# Substitutions in a nanobody against a GrpB-like protein

The target is a GrpB-like predicted nucleotidyltransferase of the UPF0157 family, from Flavobacteriaceae; the sequence may represent one domain of it. The site is largely helical and mixes aromatic and aliphatic side chains with charged ones.

Target sequence: MLIQPYTSDWKANFEQLKRELENGLSGITICIEHVGSTSIPNLDSKPIIDIDIIYNVASDFEPIKSKLEKIGYYHNGNQGIEERDVFKRNGTSINPILDTITHHLYVCPKTSIALERHILFRDFLRKNDWARLEYQDLKYKIA

Starting nanobody (VHH), 112 residues: EVQLVESGGGLVQAGGSLRLSCVASGITIDGGILAWYRQPPGNERDWVATIFDGFTLYADSVKGRFTVSRDNAKNTLYLQMNSLEPEDTATYYCWDFKNNIWGQGTLVTVSS

Co-folded model of the target and the binder:
């Protein structure tokens, strides 16, 4: 997957994914954040929407997992990162939004260190143009 | 209370080297976003280098000469400055993004 120039379509894609996730998780209090490179205006990136679902209390994780499974995700563990659980499309569900827009889905409690790092990364690069431009150059070099 | 304390500045001849330190207290620097900035005499504060997650980023003017690193056990951020030029003369500041906290600065003077 190739690095592409920034496009405001990534924000629109996130909003579509967010609406579908909110519908599938209705009844649970959550926050949904756009993170990673596509959440940073004017940063060239691979066109992958990174999403954090944030829950407040530990007992909400299993209901969230169950509802995500009902809309075509499977739980792929935390992959060695505490309090960052990975969910992937299982390939058998038909949802035109969730199955067409390429995305990475993470579920984190509000107190997660991994969540904090996702938000700090996003916010830092949103606010610091020279760091963003150097990060973009690095991405092209290793691409 | 979060505090950052820089040290290691001084007078050095062009072509020389210095290592700056920034000791943090009240935060753990592991996993943080920390940066070096510098303010040349009579000028605005300029970004020099940032360390975050597994990445280090550098301003074009210092690439290949400066290295930012951290020692998590000592809770200390470093800036190794090699091949110093008179244009590197500035007060160097350590900065923590999360808390928006600056150190007091350490003066580096590079003589020709």
């Amino acid at each position: 997957m190739l690095i592409q120039p920034y496009t405001s379509d990534w924000k629109a894609n996130f909003e579509q994914l967010k609406r579908e996730l909110e519908n599938g998780l209705s009844g649970i209090t959550i926050c949904i954040e756009h993170v990673g490179s596509t959440s940073i205006p004017n940063l060239d990136s691979k066109p992958i929407i990174d999403i954090d679902i944030i829950y407040n209390v530990a007992s909400d994780f299993e209901p969230i997992k169950s509802k995500l499974e009902k809309i075509g995700y499977y739980h792929n563990g935390n992959q060695g990162i505490e309090e960052r659980d990975v969910f992937k499309r299982n390939g058998t569900s038909i949802n035109p939004i969730l199955d067409t827009i390429t995305h990475h889905l993470y579920v984190c409690p509000k107190t997660s260190i991994a969540l904090e790092r996702h938000i700090l990364f996003r916010d830092f690069l949103r606010k610091n143009d020279w760091a963003r431009l150097e990060y973009q150059d690095l991405k092209y070099k290793i691409a | 209370e979060v505090q950052l304390v820089e040290s290691g500045g001084g007078l050095v001849q062009a072509g020389g080297s210095l290592r700056l330190s920034c000791v943090a207290s009240g935060i753990t620097i592991d996993g943080g976003i920390l940066a070096w900035y510098r303010q040349p005499p009579g000028n605005e504060r300029d970004w020099v280098a940032t360390i975050f997650d597994g990445f280090t980023l550098y301003a074009d003017s210092v690439k290949g000469r400066f290295t930012v690193s951290r020692d998590n056990a000592k809770n200390t951020l470093y800036l190794q400055m090699n091949s110093l030029e008179p244009e590197d003369t500035a007060t160097y500041y350590c900065w923590d993004f999360k808390n928006n906290i600056w150190g007091q600065g350490t003066l580096v003077t590079v003589s020709s």

All structures and effects on binding here are a prediction model's plausible guesses, and none is measured. Residues are numbered sequentially along each chain, not by an antibody scheme. Each mutant is made from, and compared with, the parent sequence, meaning the best design so far.

## Gly31Ser + Leu57Tyr

In the binder, Gly31 of CDR1 only grazes target Arg117, while Leu57 of CDR2 rests against target Ala131, Glu134 and Tyr135. The mutant adds a small polar side chain at 31 and an aromatic ring at 57.

It ranks far lower and is discarded. The model cannot place it reliably on the target, so its contacts are unknown. Tyrosine may be too bulky for the leucine's space, but either substitution could be responsible.

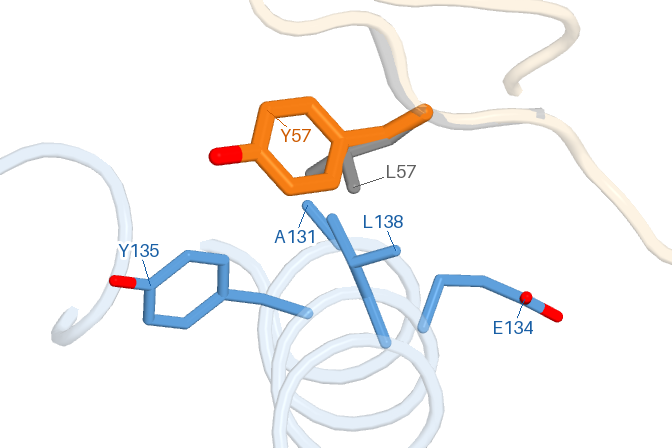
Leu57Tyr laid onto the parent's pose near target Ala131, Glu134 and Tyr135, with the old side chain gray, the new one orange and target residues blue. In every panel, a dashed line is a polar contact in that particular model; the text goes by what most predictions agree on, which may be fewer bonds.

## Gly31Trp + Phe97Leu

Binder Gly31, beside target Arg117, becomes a large tryptophan. In CDR3, leucine replaces Phe97, whose ring lies against target Leu120, Asp123, Phe124 and Lys127.

The pair is expected to reduce affinity greatly, and the parent sequence stays. No dependable binding geometry emerges. Leucine plausibly covers less of the helix than the ring does, although the tryptophan may also interfere.

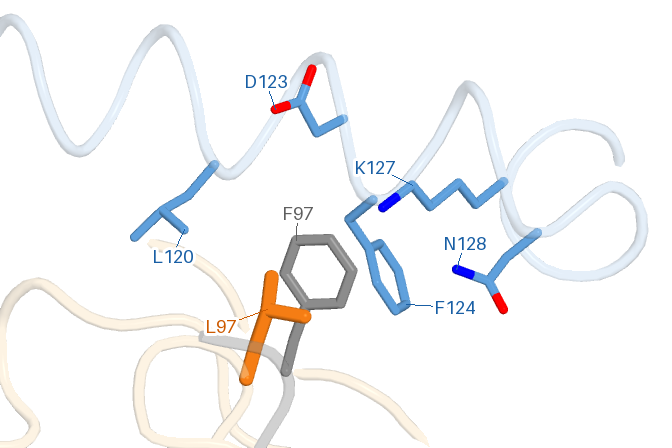
Phe97Leu with target Leu120, Asp123, Phe124 and Lys127.

## Leu57Asp

Aspartate puts a short, negatively charged side chain where binder Leu57 meets target Ala131, Glu134 and Tyr135.

By the score this mutant is far inferior, and it is dropped. Its position on the target is uncertain. The likely costs are lost nonpolar packing and repulsion from target Glu134, which already has binder Asp60 nearby.

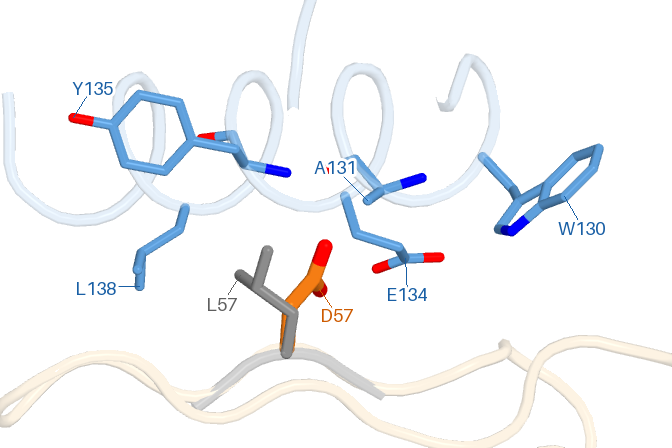
Leu57Asp laid onto the parent's pose, with target Ala131, Glu134 and Tyr135.

## Ala59Ser + Phe97His

Binder Ala59 in CDR2, which has no consistent target contact, gains a hydroxyl. Phe97 becomes a smaller, more polar ring at the patch around target Leu120 and Phe124.

The mutant ranks far below the parent sequence, which is retained. The prediction gives no trustworthy complex. Histidine seems the likelier cause because it replaces a well-engaged hydrophobic ring, but the two effects are not separated.

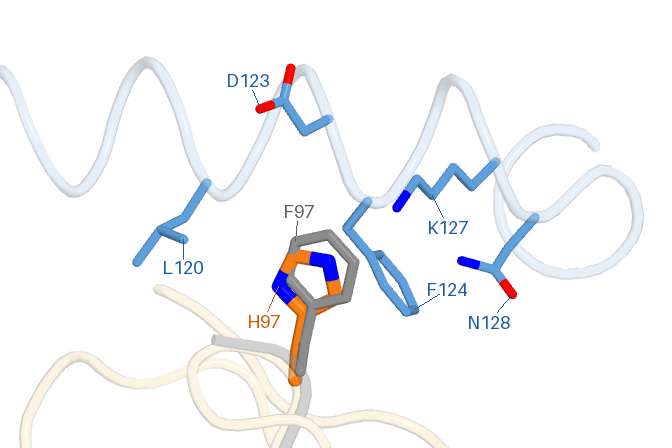
Phe97His beside target Leu120, Asp123, Phe124 and Lys127.

## Gly31Tyr + Phe55Leu

Tyrosine replaces binder Gly31, which makes only glancing contact with target Arg117. Leucine replaces Phe55 in CDR2, which leans on target Tyr135 and Leu138.

The modelled interface improves, and both substitutions enter the parent sequence. Tyr31 reaches target Ile113 and Arg117, Leu55 sits against target Phe121 and Tyr135, and binder Phe52 also gains contact with Arg117. The tyrosine probably covers surface that glycine leaves open, while leucine may fit more easily among the target's rings. This comparison cannot divide the credit between them.

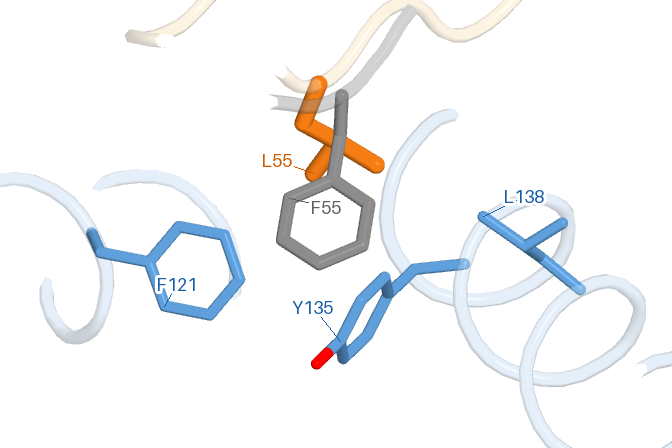
Phe55Leu with target Phe121, Tyr135 and Leu138.

## Tyr31Phe + Thr50Lys

Binder Tyr31, lying on target Ile113 and Arg117, loses its hydroxyl. Thr50 in CDR2, which touches target Phe124, becomes a long, positively charged lysine.

These substitutions are expected to reduce affinity sharply and are not kept. The model finds no convincing placement. Burying a lysine against the target's phenylalanine looks more costly than removing a hydroxyl, though both may contribute.

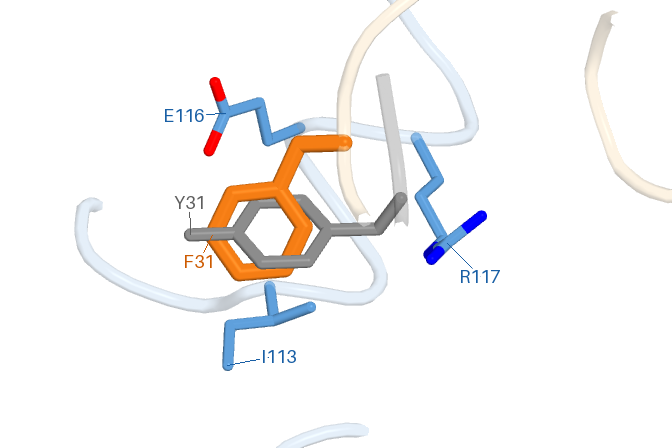
Tyr31Phe near target Ile113, Glu116 and Arg117.

## Tyr58Pro

Binder Tyr58 in CDR2 just brushes target Glu134. Proline removes its aromatic ring and restricts the backbone.

The mutant ranks lower, so tyrosine stays. Pro58 has the same marginal contact, but its neighbours change: binder Leu55 trades target Phe121 for Leu138, and binder Phe52 loses target Arg117. This suggests an indirect effect through the shape of CDR2.

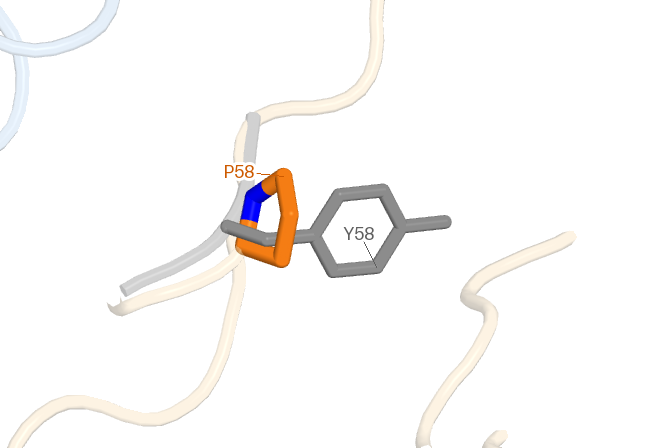
Tyr58Pro, with no target residue close enough to be drawn.

## Gly54Ser + Leu55Phe

Serine replaces binder Gly54, a CDR2 residue with no lasting target contact. Leu55, against target Phe121 and Tyr135, reverts to phenylalanine.

The result is inferior by the score and is set aside. Ser54 still has no steady partner, Phe55 touches only target Leu138, and binder Phe52 loses target Arg117. Leucine appears to suit this aromatic patch better, although losing glycine's flexibility could also alter the loop.

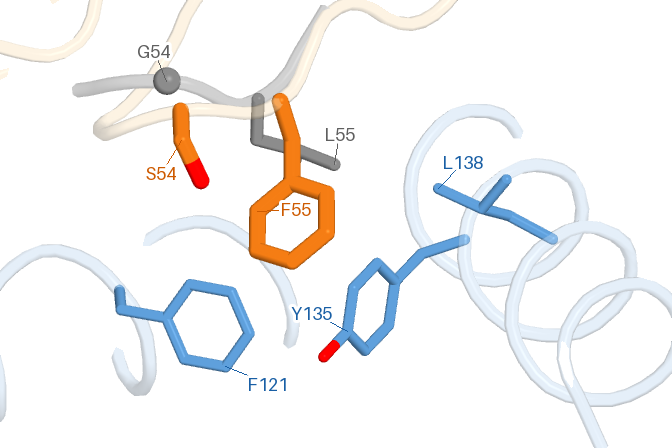
Gly54Ser + Leu55Phe with target Phe121, Tyr135 and Leu138.

## Lys98Asn

Binder Lys98 in CDR3 forms a salt bridge with target Glu116 and lies along target Leu120. Asparagine is shorter and uncharged.

The modelled interface deteriorates markedly, and the parent sequence keeps its lysine. Asn98 still touches Leu120, but the salt bridge is gone, as is a contact between binder Tyr37 and target Trp130. Since the local packing partner remains, the missing charge pair is the likeliest explanation.

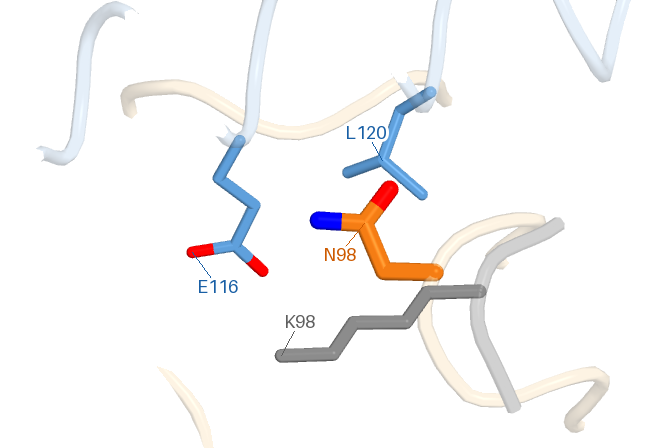
Lys98Asn beside target Glu116 and Leu120.

## Phe97Trp

Tryptophan enlarges the aromatic side chain at binder position 97, where phenylalanine spans target Leu120, Asp123, Phe124 and Lys127.

This substitution is expected to reduce affinity and is not carried forward. Trp97 loses Leu120 while holding the other contacts. The larger ring system presumably has to sit differently, so extra size does not bring extra coverage.

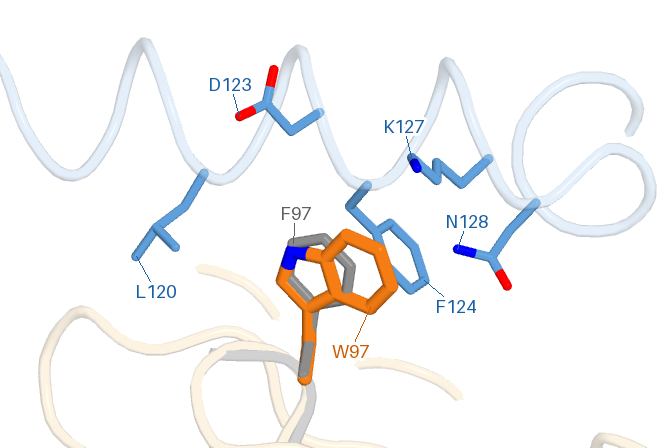
Phe97Trp with target Leu120, Asp123, Phe124 and Lys127.

## Leu57Phe

In the current parent sequence, Leu57 contacts target Ala131 and Tyr135. Phenylalanine keeps the position hydrophobic but makes it larger and flatter.

The mutant ranks much lower, leaving leucine in place. Phe57 meets target Trp130, Glu134 and Tyr135, but no longer Ala131. In the binder framework, Trp47 loses target Ala131 and Glu134, and Tyr37 loses target Trp130. The ring may wedge the framework away from the helix, gaining its own contacts at its neighbours' expense.

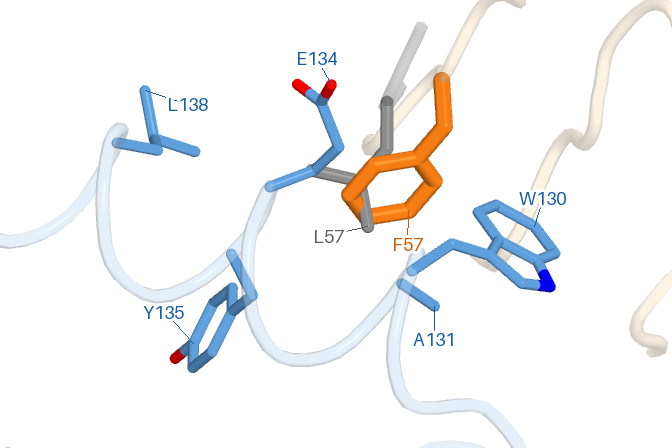
Leu57Phe among target Trp130, Ala131, Glu134 and Tyr135.

## Phe97Val

A short, branched valine replaces the binder ring that covers target Leu120, Asp123, Phe124 and Lys127.

The modelled interface deteriorates greatly, and Phe97 is retained. Val97 reaches only Phe124, and added packing of binder Lys98 against target Glu116 does not compensate. Valine is probably too small to span the patch; the milder penalty for tryptophan also suggests that a broad, flat side chain matters here.

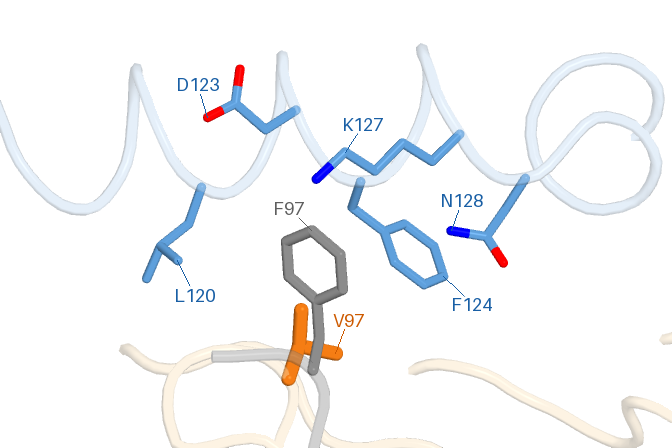
Phe97Val near target Leu120, Asp123, Phe124 and Lys127.

## Leu57Trp + Phe97Leu

Binder Leu57, against target Ala131 and Tyr135, grows to tryptophan. Phe97, on the patch around target Phe124, shrinks to leucine.

The combination is far inferior by the score, and the parent sequence is unchanged. No reliable arrangement is predicted. The single mutants suggest crowding at 57 together with lost coverage at 97, but no contacts are available to confirm either.

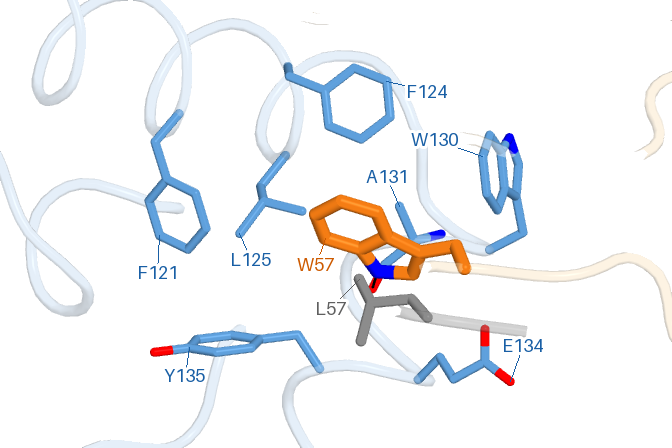
Leu57Trp with nearby target residues, including Trp130, Ala131, Glu134 and Tyr135.

## Thr50Val

Binder Thr50 sits against target Phe124. Valine has nearly the same shape, with a methyl group in place of the hydroxyl.

This mutant ranks higher and becomes the parent sequence. Val50 contacts both Phe124 and Trp130 of the target. Binder Phe52 gains packing against target Phe124, Leu125 and Tyr135 while leaving Arg117. Binder Tyr37 loses target Trp130, and binder Trp47 loses target Ala131. Removing a polar group from these aromatic surroundings probably lets CDR2 settle closer, outweighing those losses.

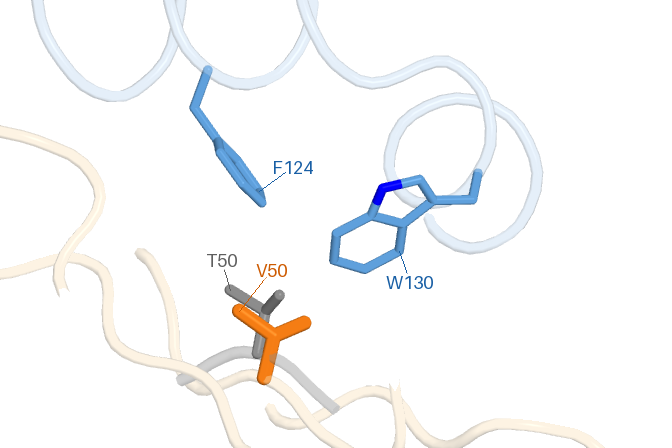
Thr50Val beside target Phe124 and Trp130.

## Tyr31Ser + Leu57Ala

Binder Tyr31 now lies against target Ile113, Glu116 and Arg117 and hydrogen-bonds to Glu116, while binder Leu57 touches target Glu134. Both substitutions shorten the side chain.

Together they are expected to reduce affinity substantially, and neither is kept. The model cannot settle on a binding position. Serine is probably too short to replace the tyrosine's contacts, and alanine may leave a gap, but their separate effects are unknown.

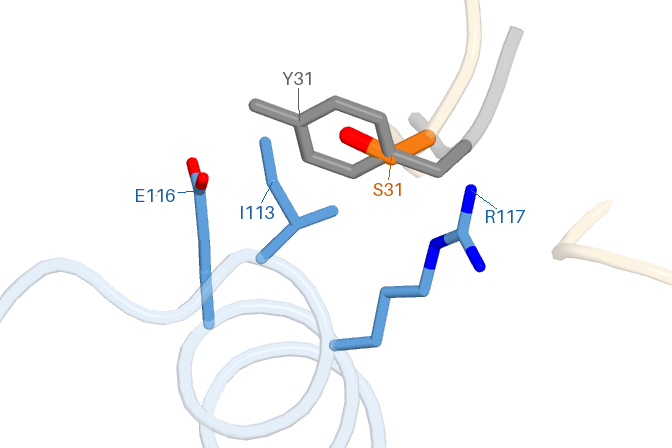
Tyr31Ser with target Ile113, Glu116 and Arg117.

## The final design and what the target favors

The best design carries Gly31Tyr + Thr50Val + Phe55Leu. It ranks far higher than the starting nanobody, and its interface is predicted with confidence.

Final sequence: EVQLVESGGGLVQAGGSLRLSCVASGITIDYGILAWYRQPPGNERDWVAVIFDGLTLYADSVKGRFTVSRDNAKNTLYLQMNSLEPEDTATYYCWDFKNNIWGQGTLVTVSS

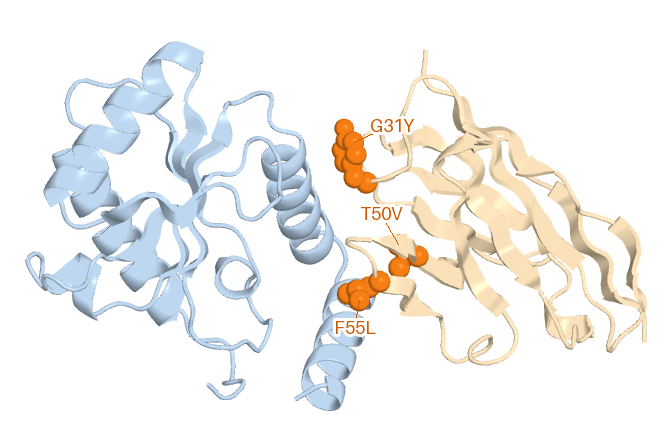
The whole final complex, with the target pale blue, the binder pale orange and the side chains that differ from the start as orange spheres.

The predictions favor a hydrophobic centre around target Phe124, supplied by binder Ile33, Val50, Phe52, Trp95 and Phe97. Position 50 does best with a small nonpolar side chain, and position 97 with phenylalanine. Leucine is favored at binder positions 55 and 57, which end up against target Tyr135 and Leu138 and against target Glu134, respectively. Binder Trp47 covers target Trp130 alongside them.

Around this centre, the favored design pairs binder Lys98 with target Glu116, and binder Lys63, which is never varied, with target Glu134. Binder Tyr31 extends the interface over target Ile113, Glu116 and Arg117, although its benefit is seen only together with Leu55.

The predictions argue against an acidic or aromatic residue at binder position 57, a smaller or larger side chain at 97, proline at 58, loss of the positive charge at 98 and, less certainly, a charged residue at 50.